The starting design was a 77-residue minibinder that laid a three-stranded sheet across a helix of its target, an ester cyclase from Actinomycetes. All structures and effects on binding described here came from computed models of the complex, not from measurements.

Target sequence: MTAGHTGAEAVYARYLLVLDERRWEDLGAVVHDEVTHDGRLMTREQFADLLREDVATIPDLRYELRALVVDGDHLAARLWFDCTPVRPFRGVDTRGQRVAFAEHAFYELVDGRIRSIESVVDVDAVRRQVQGG

Starting binder sequence: MEMLVLSVNVKDEEEYEEFVEVVKEVAEKNGYILKYSLLSKRGKKKIMTVILDAEDPEEAEEAIKEALEEYLEEEAQ

Here is the predicted structure of the unmutated complex.
Amino acid sequence: MTAGHTGAEAVYARYLLVLDERRWEDLGAVVHDEVTHDGRLMTREQFADLLREDVATIPDLRYELRALVVDGDHLAARLWFDCTPVRPFRGVDTRGQRVAFAEHAFYELVDGRIRSIESVVDVDAVRRQVQGG
Amino acid sequence: MEMLVLSVNVKDEEEYEEFVEVVKEVAEKNGYILKYSLLSKRGKKKIMTVILDAEDPEEAEEAIKEALEEYLEEEAQ
Repeated sequence: MTAGHTGAEAVYARYLLVLDERRWEDLGAVVHDEVTHDGRLMTREQFADLLREDVATIPDLRYELRALVVDGDHLAARLWFDCTPVRPFRGVDTRGQRVAFAEHAFYELVDGRIRSIESVVDVDAVRRQVQGG
Repeated sequence: MEMLVLSVNVKDEEEYEEFVEVVKEVAEKNGYILKYSLLSKRGKKKIMTVILDAEDPEEAEEAIKEALEEYLEEEAQ
């Protein structure tokens, strides 16, 4: 049995826990003071504001990890959400309905903290659910 | 309470699930709180990562490693 305390997996697990618990004051342990998010450079506080806005839109938001692949300081994750938006989400009015959808994201770490995020959220799945439901 | 983050190699998803159950049993017995678990892939290796809150993280790490080692020894018999 091989065991360790640090590594990309540990950083990512802490990151998701911070997000799930809304402990924005702890984000500096896992996210760099500047981060590039989908091609846009922002401060950690600006990134935290985006996360706060996500939670305001989806108060029951939980970050379920369905797959995680790690290669050095690079991570690819498949996240799953099953939640109830209370405001329009990504331009979709869900009318208070519960929706389920995936997010696929690539991350790069610098000095053990997230420095870069590129992601795609399956908004089409959300749209289909509210149209069908 | 202090945070312990621990990563351990696992053989496959079944062993991951079994190791998580062992971690839960140790946590319940000793008053640790299992906060998060995930399975990741690194090349051909699979890795369980867990986050626990414990009053003494070093003691918790030793307890978990010992329990996992015992589990593996019993499986080999």

On one side, the binder's first strand made backbone hydrogen bonds with the target's N-terminal tail, while its second helix touched target Met1. On the other, its second strand paired with the target's backbone at Leu68 and Val70. Each mutant was compared with its parent, the best design at that point.

## Mutant 1

The first mutant had phenylalanine in place of Tyr36 and valine in place of Ile51. The tyrosine had touched target Ala13 and Leu16 and hydrogen-bonded to the Tyr63 backbone, while the isoleucine had covered target Ala13, Arg14 and Leu17.

The modelled interaction got much weaker. Phe36 kept its packing but lacked the hydroxyl for the hydrogen bond, and the shorter Val51 hardly reached the helix. Either loss could have been responsible, and binder Lys35 also ended up near the like-charged target Arg23.

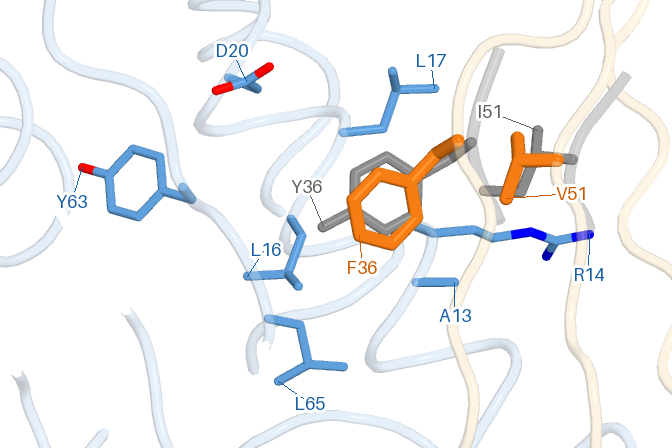
Phenylalanine in place of Tyr36 and valine in place of Ile51, with old side chains gray, new ones orange, and target residues including Ala13, Leu17 and Tyr63 blue. Each close-up shows one of several predicted models, with close polar atoms joined by dashes; the text goes by what most predictions agree on, which may be fewer bonds.

## Mutant 2

Next came alanine in place of Leu6, which had grazed target Ala3 and Gly4, and threonine in place of Ser40, which had rested on target Leu68. By the model, binding became far less likely. No reliable pose emerged, leaving no contacts to explain why.

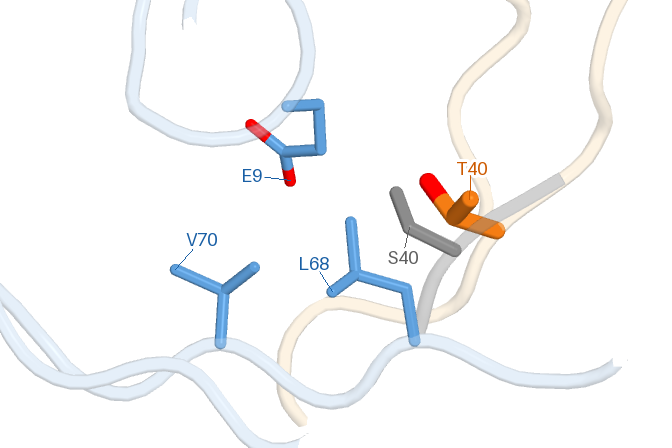
Threonine in place of Ser40, near target Glu9, Leu68 and Val70.

## Mutant 3

Glutamate in place of Lys65 reversed the charge of a side chain lying against target Met1. The score was essentially unchanged, and the parent stayed. Glu65 touched target Ala3 instead, and the binder's first strand added hydrogen bonds to target His5 and Thr6. The tail perhaps had several comparable ways to settle.

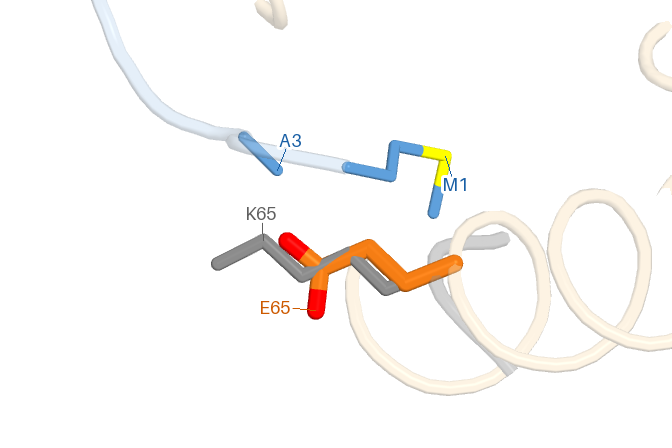
Glutamate in place of Lys65, with target Met1 and Ala3.

## Mutant 4

The only mutation here was leucine in place of Ser40, the neighbour of target Leu68. It was expected to hurt badly, and the binder could no longer be placed with confidence. Leucine may have disturbed the adjacent backbone pairing between binder Lys41 and the target strand.

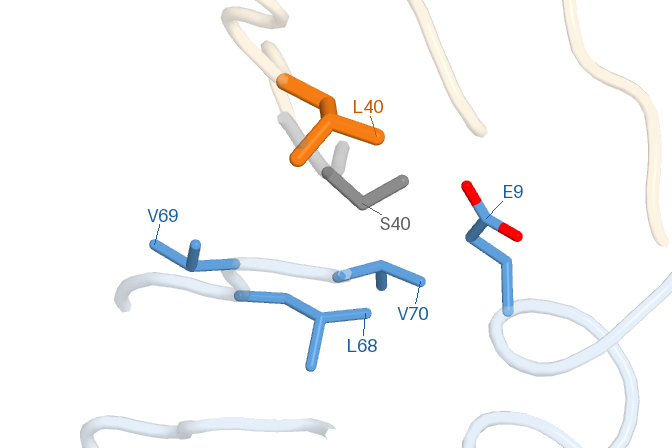
Leucine in place of Ser40, beside target Leu68, Val69 and Val70.

## Mutant 5

Two residues touching target Met1 changed together, with arginine in place of Lys65 and glutamine in place of Glu69. The mutant was about as likely to bind as the parent, by the model, and was not kept. Neither new residue held a stable contact, and binder Leu68 also left Met1, suggesting that these contacts contributed little in this parent.

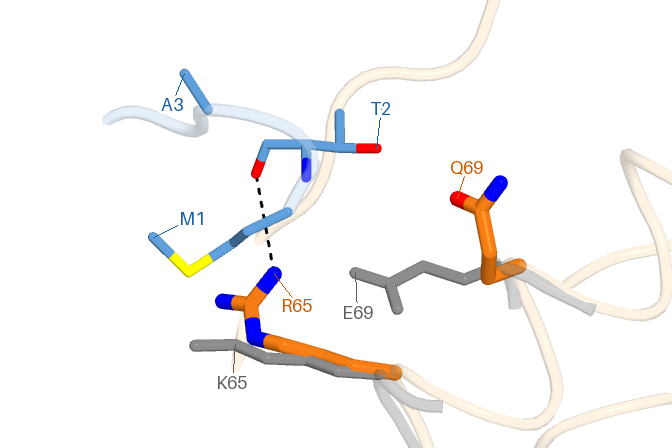
Arginine in place of Lys65 and glutamine in place of Glu69, near target Met1, Thr2 and Ala3.

## Mutant 6

This mutant carried isoleucine in place of Lys35 and glycine in place of Ser40. The lysine had lain across target Leu17 and formed a salt bridge with Glu21, and the serine had touched target Leu68.

The pair was far inferior by the score and gave no trustworthy pose. Isoleucine cannot form a salt bridge, and glycine tends to destabilize strands, so either mutation was a plausible cause.

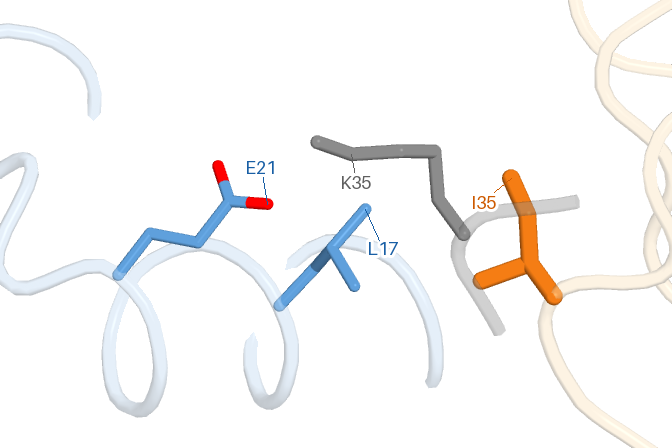
Isoleucine in place of Lys35, with target Leu17 and Glu21.

## Mutant 7

Asparagine in place of Ser7 was combined with leucine in place of Lys65. The serine had paired its backbone with target Gly4, and the lysine had touched target Met1.

The modelled interaction got stronger, and this became the parent. Asn7 kept the pairing, packed against Gly4 and hydrogen-bonded to the backbone of target Thr6, while the leucine touched both target Met1 and Ala3. Binder Ile47 picked up target Glu9 as binder Thr49 shifted to target Ala13. A better-held tail may explain the gain, though neither mutation was tested alone.

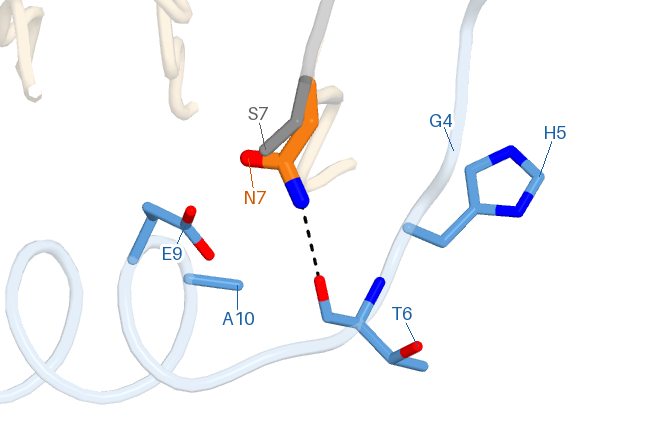
Asparagine in place of Ser7, alongside target Gly4, His5 and Thr6.

## Mutant 8

The next pair was leucine in place of Lys35, the partner of target Leu17 and Glu21, and tyrosine in place of Glu69, which had touched target Met1. Together they were expected to hurt. The Leu17 and Met1 contacts survived, but the salt bridge to Glu21 disappeared, which was the likeliest cost. Binder Met3 and Ile47 also lost contact with target Arg14 and Glu9, respectively.

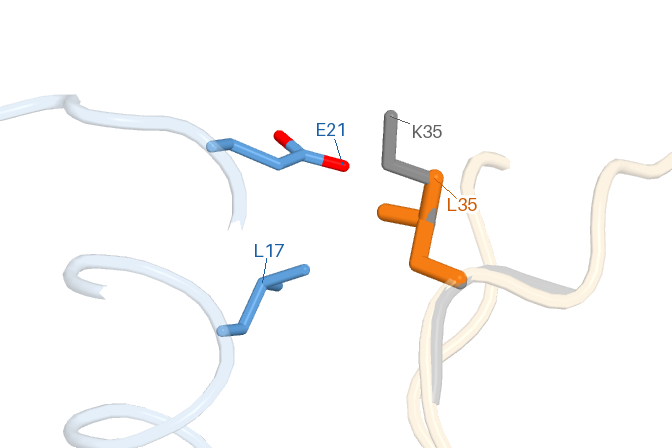
Leucine in place of Lys35, beside target Leu17 and Glu21.

## Mutant 9

Phenylalanine in place of binder Leu68 enlarged a side chain touching target Met1. The modelled interaction stayed about level, so the parent was retained. Both the new ring and binder Phe19 met the methionine, but binder Leu72 left it, Asn9 lost its backbone bond to target Thr2, and binder Arg42 came off target Val70. Gains and losses may have cancelled.

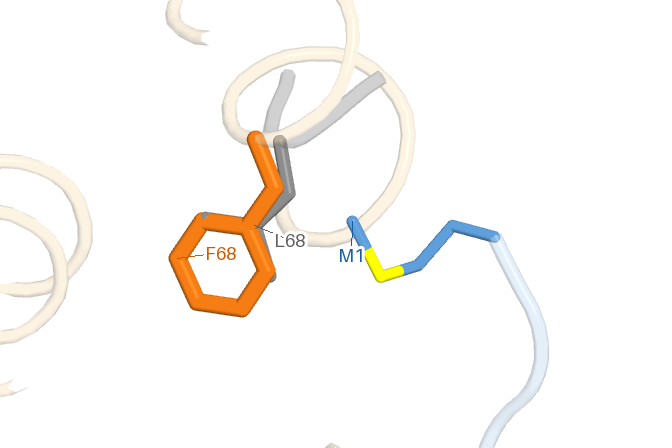
Phenylalanine in place of binder Leu68, with target Met1.

## Mutant 10

Valine in place of Leu39 came with histidine in place of Ser40. The leucine had only brushed target Leu65 and Leu68, and the serine had sat against the latter. The model made this mutant far less likely to bind and found no convincing pose. Substitutions both larger and smaller than serine had now fared badly, hinting at a specific fit, although only leucine had been tested alone.

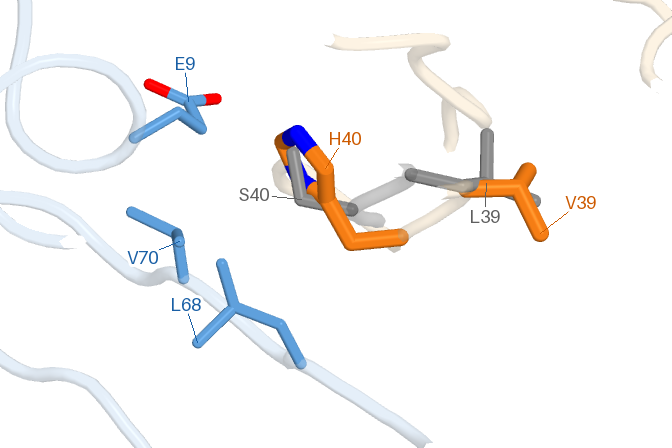
Histidine in place of Ser40 and valine in place of Leu39, near target Glu9, Leu68 and Val70.

## Mutant 11

The first strand received isoleucine in place of Val5 and glutamate in place of Asn9. The valine had touched target Ala10 and Arg14, and the asparagine had paired its backbone with target Thr2.

This mutant was superior by the score and became the parent. Ile5 touched only Ala10, and the glutamate had no lasting partner. Binder Phe19 gained target Met1, while binder Arg42 and Ile47 loosened from target Val70 and Glu9. These contacts did not explain the improvement.

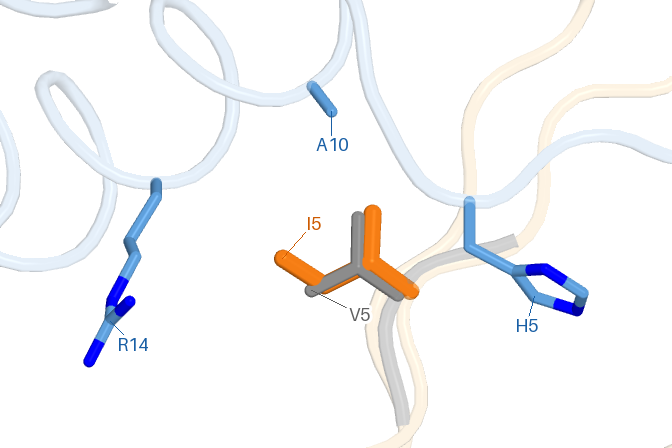
Isoleucine in place of Val5, with target His5, Ala10 and Arg14.

## Mutant 12

Leucine in place of Met3 was paired with valine in place of Ile5, changing residues that had touched target Arg14 and Ala10, respectively. The modelled interaction weakened. The restored valine touched both, but Leu3 merely skimmed target Leu17. The cost could have come from losing methionine's reach, isoleucine's bulk, or both.

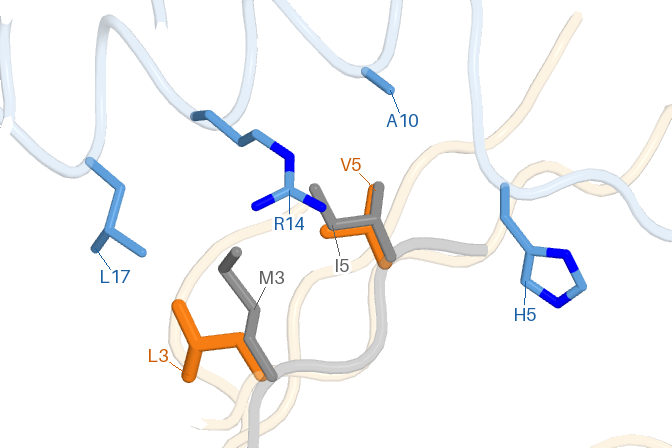
Valine in place of Ile5 and leucine in place of Met3, near target Ala10, Arg14 and Leu17.

## Mutant 13

This one had asparagine in place of Thr49, which had rested on target Ala13, and lysine in place of Glu69, which by now both touched target Met1 and hydrogen-bonded to its backbone. The combination was expected to hurt severely, and no dependable pose was found. Asparagine suits strands less well than threonine, and the charge reversal may have upset the bond to Met1, but the effects could not be separated.

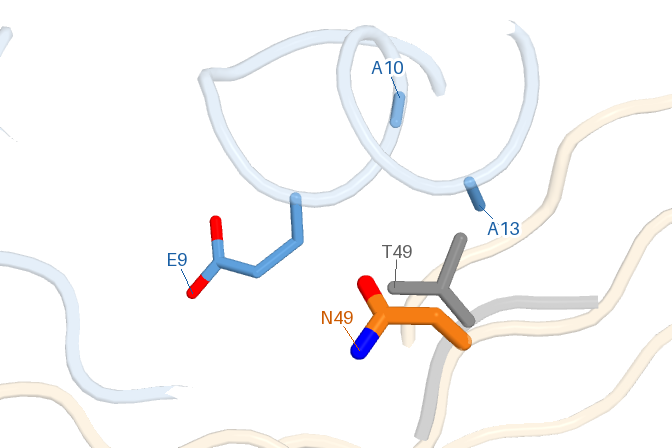
Asparagine in place of Thr49, near target Glu9, Ala10 and Ala13.

## Mutant 14

Tryptophan in place of Phe19 altered the first helix's contact with target Met1. It was expected to make no real difference and was not carried forward. The larger ring touched the same residue, apparently finding nothing more to cover.

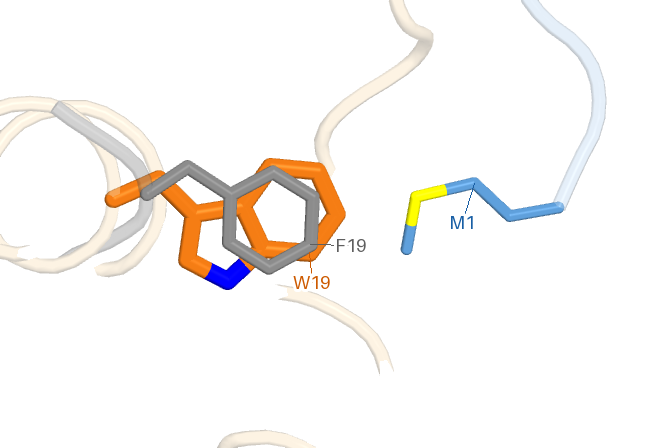
Tryptophan in place of Phe19, beside target Met1.

## Mutant 15

Leucine in place of Ile47 accompanied aspartate in place of Glu69. The isoleucine had scarcely reached target Glu9, and the glutamate had packed and hydrogen-bonded with target Met1. By the score, the mutant roughly tied with the parent, which stayed. Leu47 made fuller contact with that Glu9, and Asp69 preserved both interactions, suggesting that a shorter acid could serve.

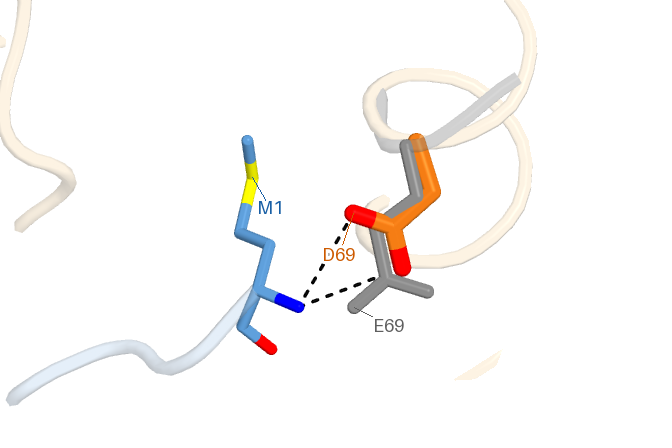
Aspartate in place of Glu69, with target Met1.

## Mutant 16

Isoleucine in place of binder Leu65 reshaped a side chain touching target Met1 and Ala3. Binding was about equally likely, by the model, and leucine was retained. Isoleucine touched only Met1, so the Ala3 contact probably mattered little.

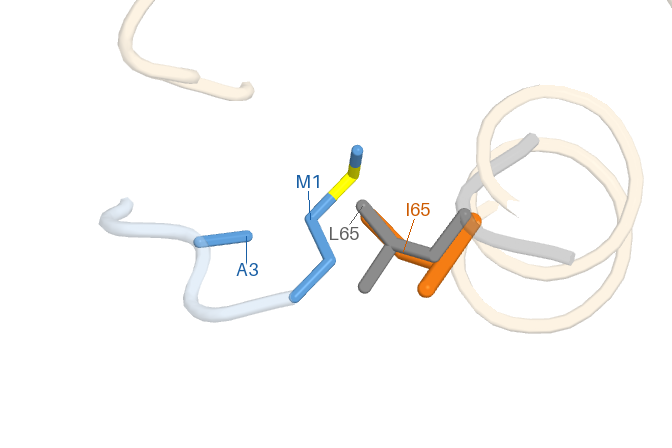
Isoleucine in place of binder Leu65, near target Met1 and Ala3.

## Mutant 17

Arginine went in place of Tyr36, which in this parent had covered target Ala13, Leu16 and Leu17 and hydrogen-bonded to the Tyr63 backbone. The mutation was expected to help, and the mutant became the parent.

Arg36 gave up some packing but kept Leu16 and the backbone bond, and it added a salt bridge to target Asp20. That charge pair probably supplied the gain. Arginine and tyrosine can both donate a hydrogen bond, unlike the phenylalanine in the first mutant.

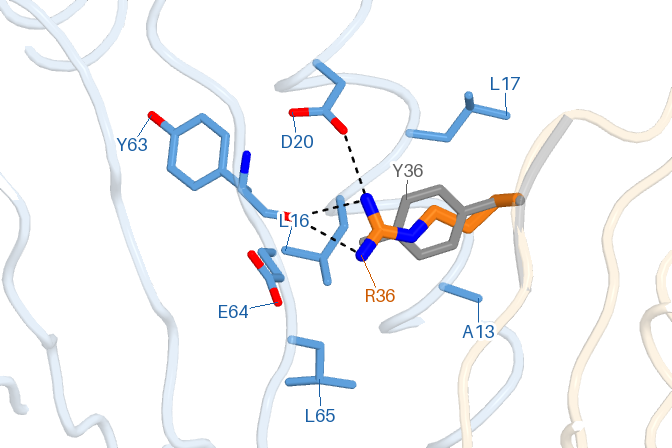
Arginine in place of Tyr36, among target Leu16, Asp20 and Tyr63.

## Mutant 18

Histidine in place of Asn7 changed the residue bonded to the backbones of target Gly4 and Thr6. The result was inferior by the score. His7 kept those bonds and added contacts with target His5, Thr6, Glu9 and Ala10, while binder Thr49 moved from target Ala13 to Glu9. The ring may have crowded the site, but the contacts gave no clear explanation.

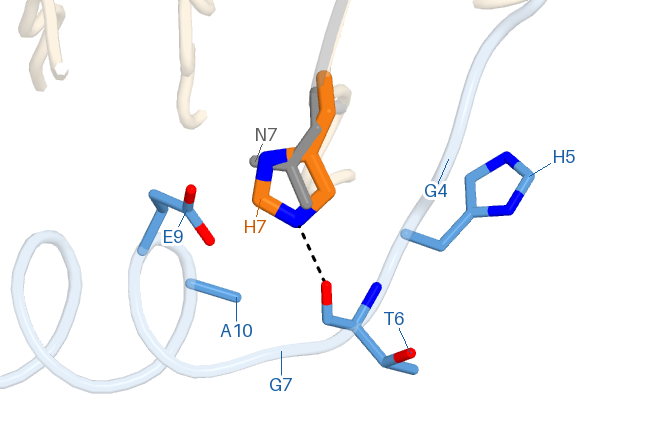
Histidine in place of Asn7, with target Gly4, His5, Thr6, Glu9 and Ala10.

## What the predictions favored

The best design was mutant 17, far superior to the start by the score. It carried Ile5, Asn7, Glu9, Arg36 and Leu65 as its mutations.

Final binder sequence: MEMLILNVEVKDEEEYEEFVEVVKEVAEKNGYILKRSLLSKRGKKKIMTVILDAEDPEEAEEAILEALEEYLEEEAQ

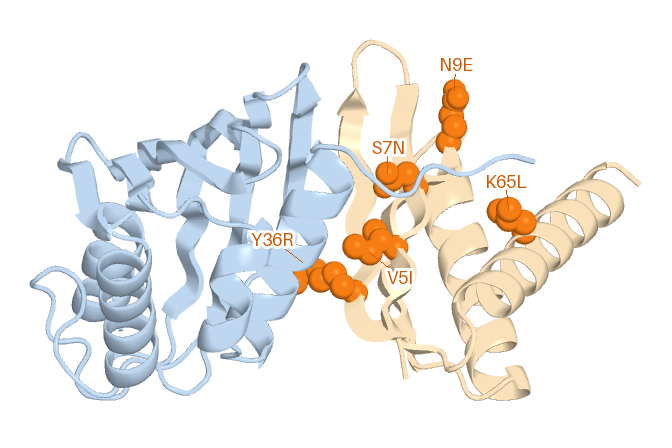
The final complex, with the target pale blue, the binder pale orange and side chains that differ from the start as orange spheres.

The predictions favored a sheet with a nonpolar centre and hydrogen bonds along both edges. Binder Met3, Ile5, Leu38, Thr49 and Ile51 covered the target helix, while binder Asn7 and Lys41 paired with the target's tail and strand. Long, positively charged side chains at binder positions 35, 36 and 42 met target Glu21, Asp20 and Glu9, respectively, with position 36 also donating a hydrogen bond to the target backbone.

Around target Met1 the models were more tolerant, accepting either tested aromatic at binder position 19, alternative hydrophobic residues at 65 and 68, and either acid at 69. Extra bulk at 19 or 68 brought no predicted benefit.

Above all, the predictions favored keeping binder Ser40, and they preferred asparagine to histidine at position 7. They also argued against removing the charge at 35 or the hydrogen-bond donor at 36, trimming the packing at 3, 5 or 51, and combining Asn49 with Lys69, although those warnings all came from paired mutations.